# Redesigning a minibinder against a DUF1499 domain-containing protein

The target, a DUF1499 domain-containing protein: MKKNSRLTWWIPALLYLAGCSSQAPSDLGLHDGRLAPCPGTPNCVGSEYPDSAEWVAPLNFSDPAPQAWARLQARVQAQGGQIESVSDIYMWATYRSKLLRFIDDVEFRLDAEQQRIQLRSASRLGYSDLGVNRERIEALRSTFATE

The starting minibinder: QGFSKREIRFLEEIIDNLDRLGLSDDEYEEAAKELLRPLGYPESNENLRRIYDFIKEYRRRKQ

Folding the sequences together gives this model.
């Protein structure tokens, strides 16, 4: 007669910080081959949907796509972005505030055929960003254009 | 006063987390600047004072 015993592993309780920006939004990534649309709040800008009020232009390049993609990664890091995930066609980076660790998510999709990089920059918390997401993209556009 | 109930709840939650970090008064002034953006308030001496005064009064009540 065998006694079945199960060892119950104690999983430490995860401390969930309510109201903080630690949780990744579910709209990250590619959905039907495109970055998600902005949800209509002023703290998001994106390039995939040109008719939206939140629209910003994609990044254009004329050099080979692998070089442009590598340059973008370097420029994101130089601007203070932390690359969380990167593949041949998709990149996700975060920008965090110093003390409160508020997070903005910045995503990119490489469109090598059209020599464009589509993008989305959005804050996780709050309604407004006082223009920070748009300013980030335009500053990045400037440095991305130079070598 | 002058903040909505939603804004008050947000501020109190953030301040509770900040108190666990043991920040100096100067760091709380910088935290007030960081709070402007998610609250949607432009940077001004008035808005910074409103937030900083809220922080000081809330922390005093918790003692």
């Amino acid at each position: 007669m065998k006694k079945n015993s199960r060892l119950t592993w104690w999983i430490p309780a995860l401390l969930y910080l309510a109201g903080c920006s630690s949780q990744a939004p579910s709209d990250l990534g590619l959905h039907d081959g495109r970055l998600a649309p902005c949800p209509g709040t002023p703290n998001c800008v994106g390039s995939e949907y040109p008719d939206s009020a939140e629209w910003v232009a994609p990044l254009n390049f004329s050099d080979p796509a692998p070089q442009a993609w590598a340059r973008l990664q370097a420029r994101v890091q130089a601007q203070g972005g932390q690359i969380e995930s990167v593949s041949d066609i998709y990149m996700w980076a975060t920008y965090r505030s110093k003390l409160l660790r508020f997070i903005d998510d910045v995503e990119f999709r490489l469109d090598a055929e059209q020599q464009r990089i589509q993008l989305r920059s959005a804050s996780r918390l709050g309604y407004s960003d006082l223009g920070v997401n748009r300013e980030r993209i335009e500053a990045l556009r400037s440095t991305f254009a130079t070598e | 006063q002058g903040f909505s109930k939603r804004e008050i709840r947000f501020l109190e939650e953030i301040i509770d987390n900040l108190d666990r970090l043991g920040l100096s008064d100067d760091e709380y002034e910088e935290a007030a600047k960081e709070l402007l953006r998610p609250l949607g308030y432009p940077e001004s001496n008035e808005n910074l004072r409103r937030i900083y005064d809220f922080i000081k009064e809330y922390r005093r009540r918790k003692q």

All structures and binding effects here were computed rather than measured, and could be mistaken.

## R to K at position 37, Y to W at position 41

This mutant was predicted to bind the target worse than the starting design, which remained the template. In the binder's second helix, R37 had formed a salt bridge with target D104 and a hydrogen bond with target S123, while binder Y41 only grazed target L130. The mutant could not be placed reliably, perhaps because the shorter lysine could not reach arginine's partners.

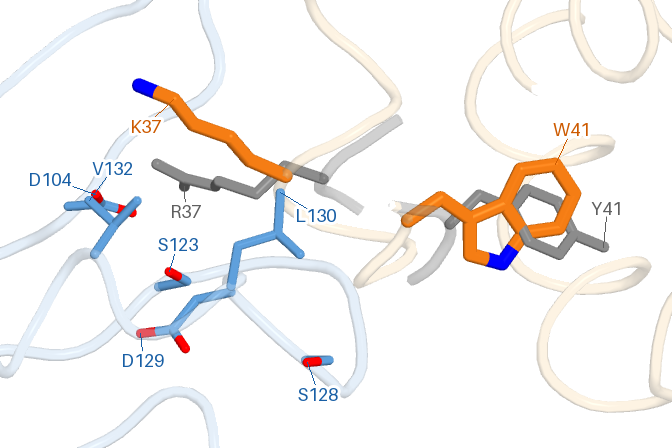
R to K at position 37 and Y to W at position 41 near target D104, S123 and L130, with old side chains gray, new ones orange and target residues blue. In every panel, a dashed line is a polar contact in that particular model; only those that persist from model to model count as bonds in the text.

## N to K at position 17, S to N at position 24

Judged against the template, these changes made little difference to predicted binding and were not kept. Binder N17 had rested against target L17, whereas the lysine just brushed target G19 in a shifted pose. Binder position 24 made no lasting contact either way.

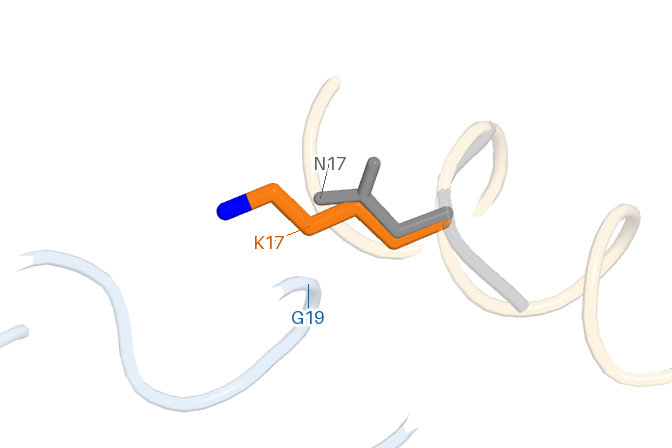
N to K at position 17 beside target G19, with the old binder laid onto the new pose.

## E to I at position 27, E to T at position 34, P to V at position 38

This combination was predicted to be detrimental to binding, and the template stayed. Binder E34 had hydrogen-bonded to target S97 and the backbone of target K98, L99 and L100. Binder P38 had leaned on target F102, and binder E27 had skimmed target L99. No dependable pose emerged, possibly because threonine lacked the reach and charge to hold that loop.

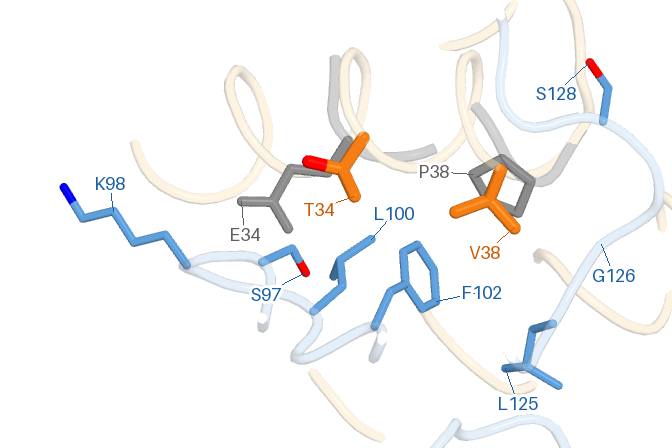
E to T at position 34 and P to V at position 38, overlaid on the earlier pose near target S97, K98 and F102.

## E to W at position 13, I to S at position 14

Relative to the template, this pair weakened the modelled association and was dropped. In the binder's first helix, E13 had no regular partner, and I14 lightly touched target L100 and F102. Such sparse contacts did not explain why the pose became uncertain.

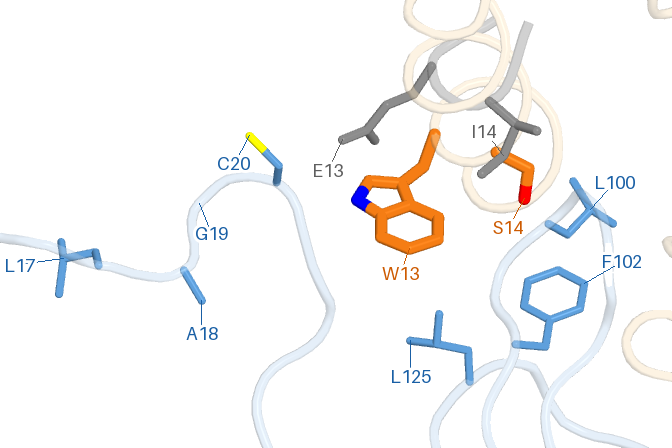
E to W at position 13 and I to S at position 14 near target L17, L100 and F102.

## E to V at position 13, N to Y at position 17, R to V at position 37

The triple mutant was expected to bind worse and was set aside, with no clear pose. Valine could not reproduce binder R37's bonds to target D104 and S123, though the bulky tyrosine at a position facing target L17 may also have mattered.

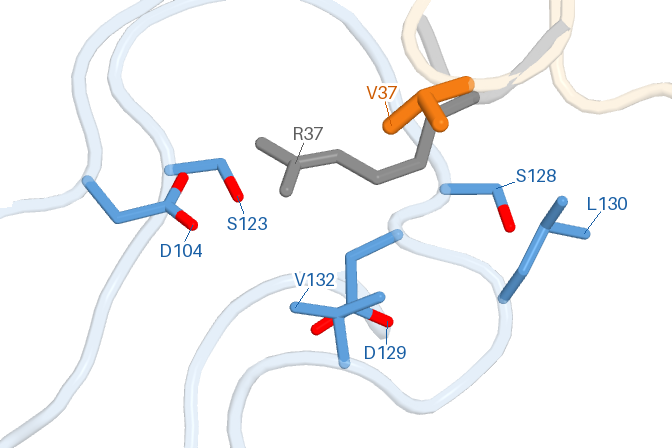
R to V at position 37, overlaid on the earlier pose near target D104, S123 and D129.

## E to Q at positions 27 and 34

Compared with the template, these changes diminished predicted binding and were rejected. Glutamine is about the size of glutamate but neutral, and it trades an acceptor oxygen for a donor group. The lack of a settled pose suggested that the target's K98 to L100 backbone preferred a carboxylate at binder position 34, although position 27 changed too.

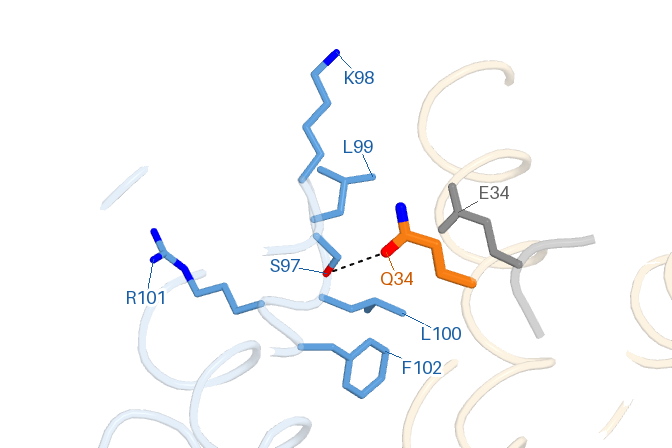
E to Q at position 34 against the target stretch from S97 to F102.

## P to V at position 38, L to F at position 39

These changes in the binder's loop were computed to harm binding, so the template stood. Binder P38 had sat against target F102, while binder L39 had no stable contact. The mutant's placement was doubtful, perhaps because removing proline's ring loosened the loop.

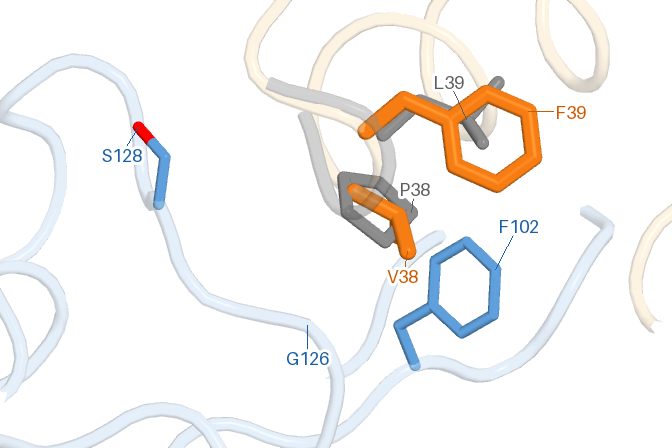
P to V at position 38 and L to F at position 39, overlaid on the earlier pose near target F102, G126 and S128.

## N to D at position 17, L to F at position 35

This pair weakened the predicted association and was discarded. Binder L35 had nestled against target L100 and F102, where a rigid aromatic ring may have been too large. Without a trustworthy pose, that could not be separated from the new charge at binder position 17.

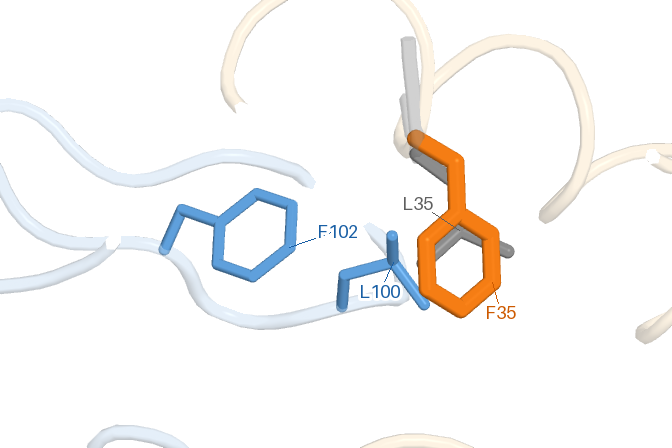
L to F at position 35 beside target L100 and F102.

## F to Y at position 10, E to D at position 30, L to R at position 35

The mutant was predicted to bind worse and went no further. Binder F10 had contacted target F102, binder E30 target L99, and binder L35 target L100 and F102. No convincing pose remained, and a charged arginine and an extra hydroxyl plausibly suited this greasy patch poorly.

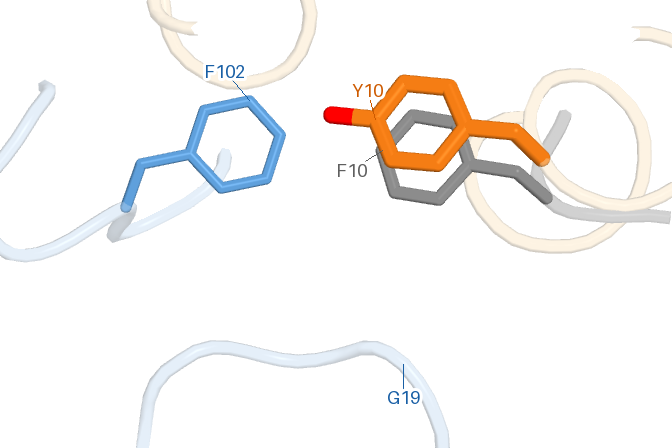
F to Y at position 10, overlaid on the earlier pose near target G19 and F102.

## L to I at positions 35 and 39

Judged against the template, these changes improved predicted binding, and the mutant became the new template. Binder I35 kept its contact with target L100 but let go of F102, and binder I39 brushed target S128. Next door, binder P38 gained a backbone-to-backbone hydrogen bond with target S128. Isoleucine is as hydrophobic as leucine but branches nearer the backbone, which may have helped the loop settle.

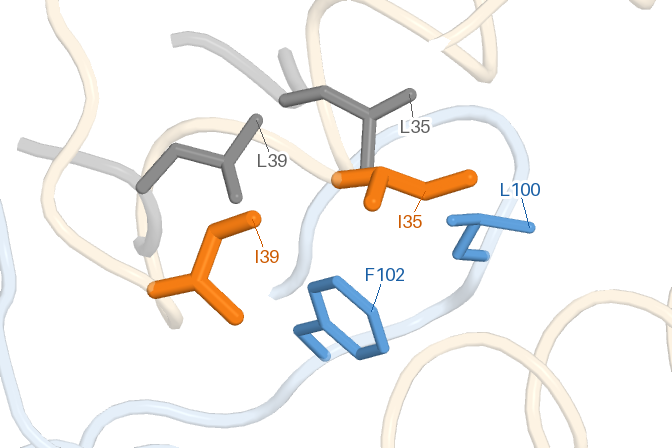
L to I at positions 35 and 39, with target L100 and F102.

## I to Q at position 14, P to V at position 38, Y to R at position 41

This trio was predicted to be highly detrimental to binding and was not adopted. In the template, binder I14 and P38 both pressed on target F102, and P38 shared backbone hydrogen bonds with target Y127 and S128. The mutant had no reliable pose to show which change mattered.

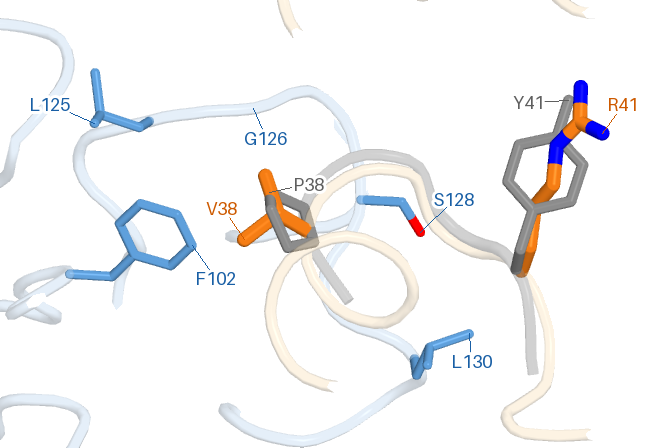
P to V at position 38 and Y to R at position 41, overlaid on the earlier pose near target F102, S128 and L130.

## I to Q at position 14, P to V at position 38

Relative to the template, this pair greatly weakened the modelled association and was also dropped. The pose stayed unresolved even with binder Y41 intact, so altering these two partners of target F102 was enough to do the damage.

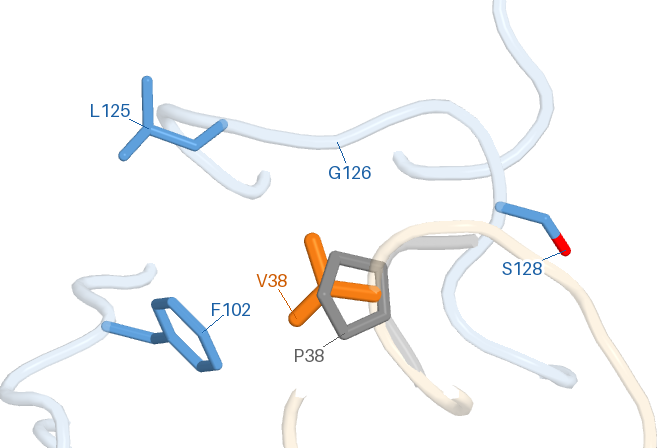
P to V at position 38 near target F102, L125, G126 and S128.

## Y to R at position 41, E to P at position 43

This mutant was predicted to bind better and took over as the template. Binder R41 grazed target L130 just as the tyrosine had, and binder P43 added a faint touch on the same residue. Those contacts hardly explained the gain, though proline may have stiffened the binder's loop.

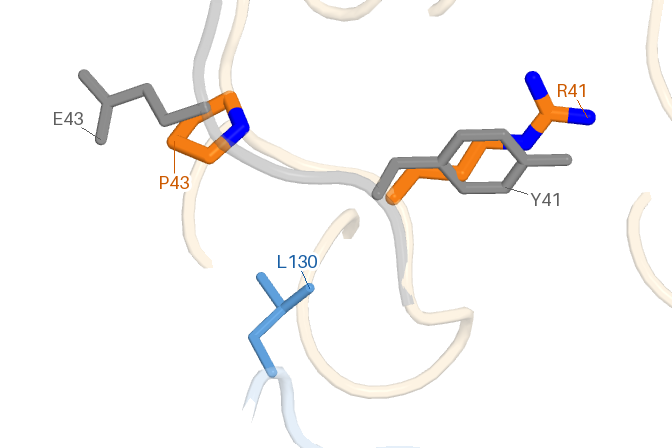
Y to R at position 41 and E to P at position 43 beside target L130.

## E to G at position 7, P to V at position 38

Against the new template, these changes sharply diminished predicted binding and were rejected. Binder E7 had only skimmed target Y127, whereas binder P38 had engaged target F102, Y127 and S128. Once again a mutant carrying V38 could not be placed, pointing to a need for proline, although glycine may also have destabilized the first helix.

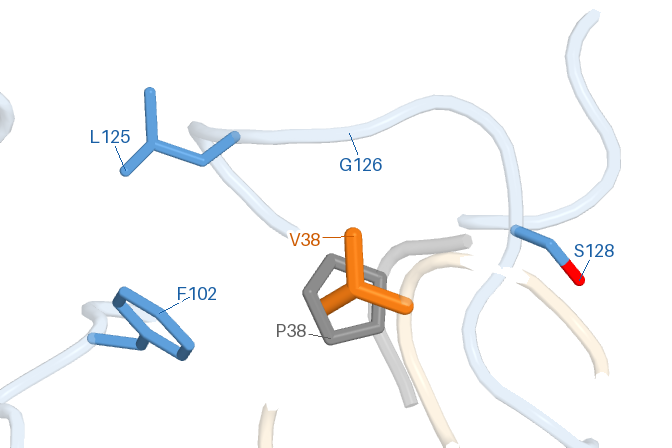
P to V at position 38, overlaid on the earlier pose near target F102, G126 and S128.

## R to L at position 6, E to V at position 7, R to Q at position 37

This set was expected to be very harmful to binding, and the template was retained. Binder positions 6 and 7 both lost touch with target Y127, as did binder I39. Binder Q37 still lay against target D129, L130 and V132 like the arginine before it, so the loss around Y127 seemed the likelier cause.

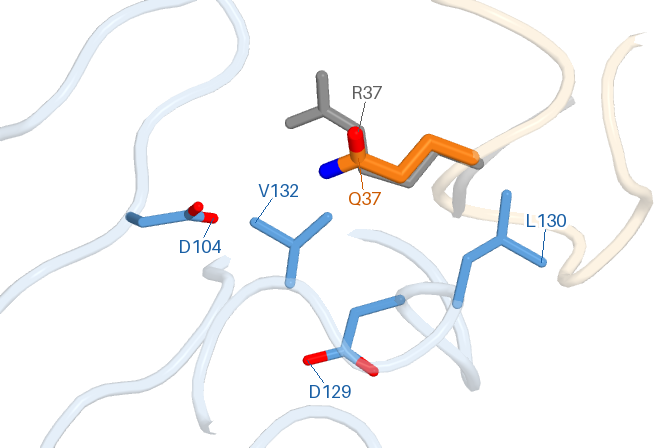
R to Q at position 37 near target D104, D129, L130 and V132.

## E to D at position 7, R to K at position 37

These charge-preserving changes weakened the predicted association and were not kept. Binder K37 maintained the contacts with target D129, L130 and V132. The shorter binder D7 no longer reached target Y127, however, and binder I39 lost it too, again implicating that tyrosine.

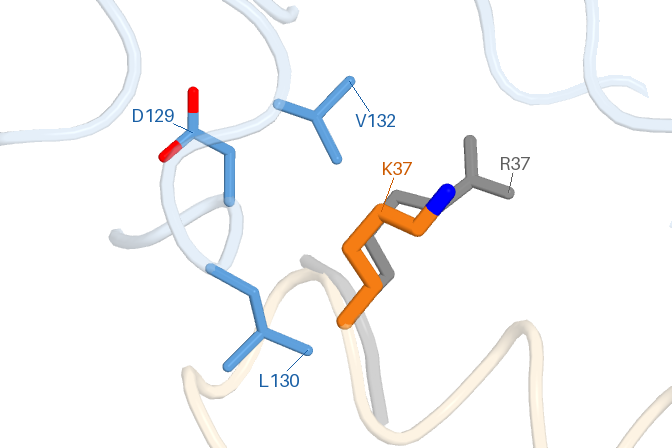
R to K at position 37 near target D129, L130 and V132, with the old binder laid onto the new pose.

## R to E at position 6, I to Q at position 14, L to I at position 18

The mutant was computed to bind better and became the template. Binder E6 gave up the contact with target Y127, but binder E7 gained a hydrogen bond to it, which may have compensated. Binder Q14 and I18 still met target F102 and L100 respectively, while binder E34 stopped packing against L100. Since Q14 was tolerated here, V38 looked the likelier culprit when the two were combined.

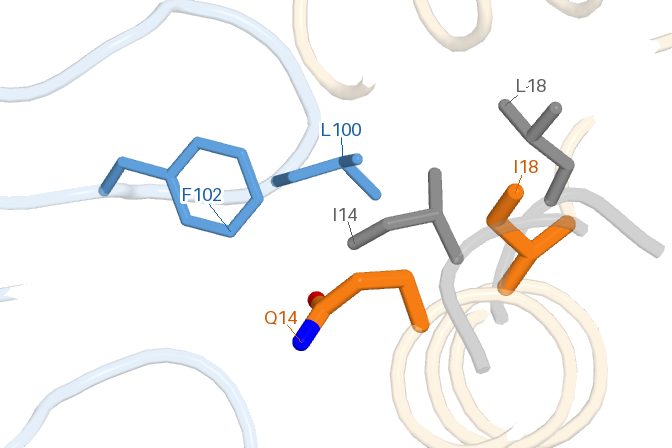
I to Q at position 14 and L to I at position 18 beside target L100 and F102.

## I to T at position 15, N to R at position 17

Judged against the template, this pair conferred improved predicted binding and was carried forward. Binder N17 had by now no consistent partner, but the longer arginine lay against target L100 and hydrogen-bonded to its backbone. Binder E34 also picked up target F102. Binder position 15 made no lasting contact, so arginine was the more plausible contributor.

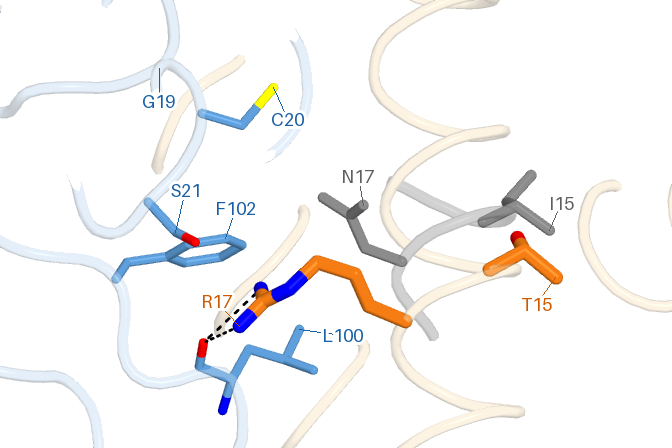
N to R at position 17 and I to T at position 15 near target S21, L100 and F102.

## R to K at position 17, K to R at position 62

These changes were predicted to be beneficial for binding and were both kept. Binder K17 preserved the packing and backbone hydrogen bond with target L100, while position 62, in the binder's third helix, had no steady partner. The contacts did not account for the improvement. Lysine had missed L100 when tried in the starting design, so its value probably depended on the intervening changes.

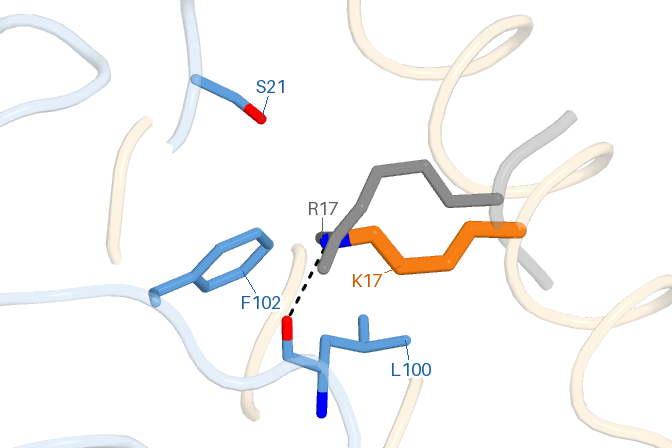
R to K at position 17 near target S21, L100 and F102.

## The final design

That last mutant was the best overall, with a confidently modelled interface and far better predicted binding than the start. Its new residues were E6, Q14, T15, K17, I18, I35, I39, R41, P43 and R62.

Its sequence: QGFSKEEIRFLEEQTDKIDRLGLSDDEYEEAAKEILRPIGRPPSNENLRRIYDFIKEYRRRRQ

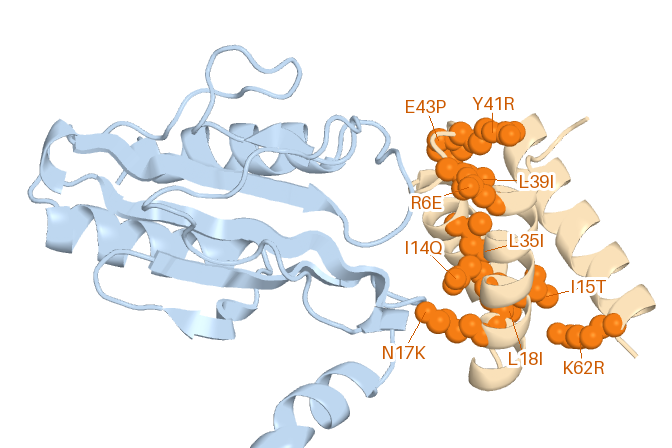
The final complex, with the target pale blue, the binder pale orange and side chains that differ from the start as orange spheres.

## What this target wants from a binder

The predictions favored a grip on two target loops. Along target S97 to F102, they favored glutamate at binder position 34 to hydrogen-bond with the backbone, and a long, positively charged donor at position 17 to reach target L100. Around the hydrophobic target L100 and F102, they favored phenylalanine at binder position 10 and isoleucine at 35, with isoleucine or glutamine accepted at 14. Binder E27 and E30 rested on target L99.

Along target Y127 to V132, they favored proline at binder position 38 and isoleucine at 39, in a loop that made backbone hydrogen bonds. Glutamate at binder position 7 bonded to target Y127, and arginine at 37 covered target D129, L130 and V132.

The predictions argued against valine at binder position 38, a shortened or neutral residue at 7 or 34, an aromatic or charged one at 35, and replacing R37. Every mutant combined several changes, so these preferences for single positions remain inferences.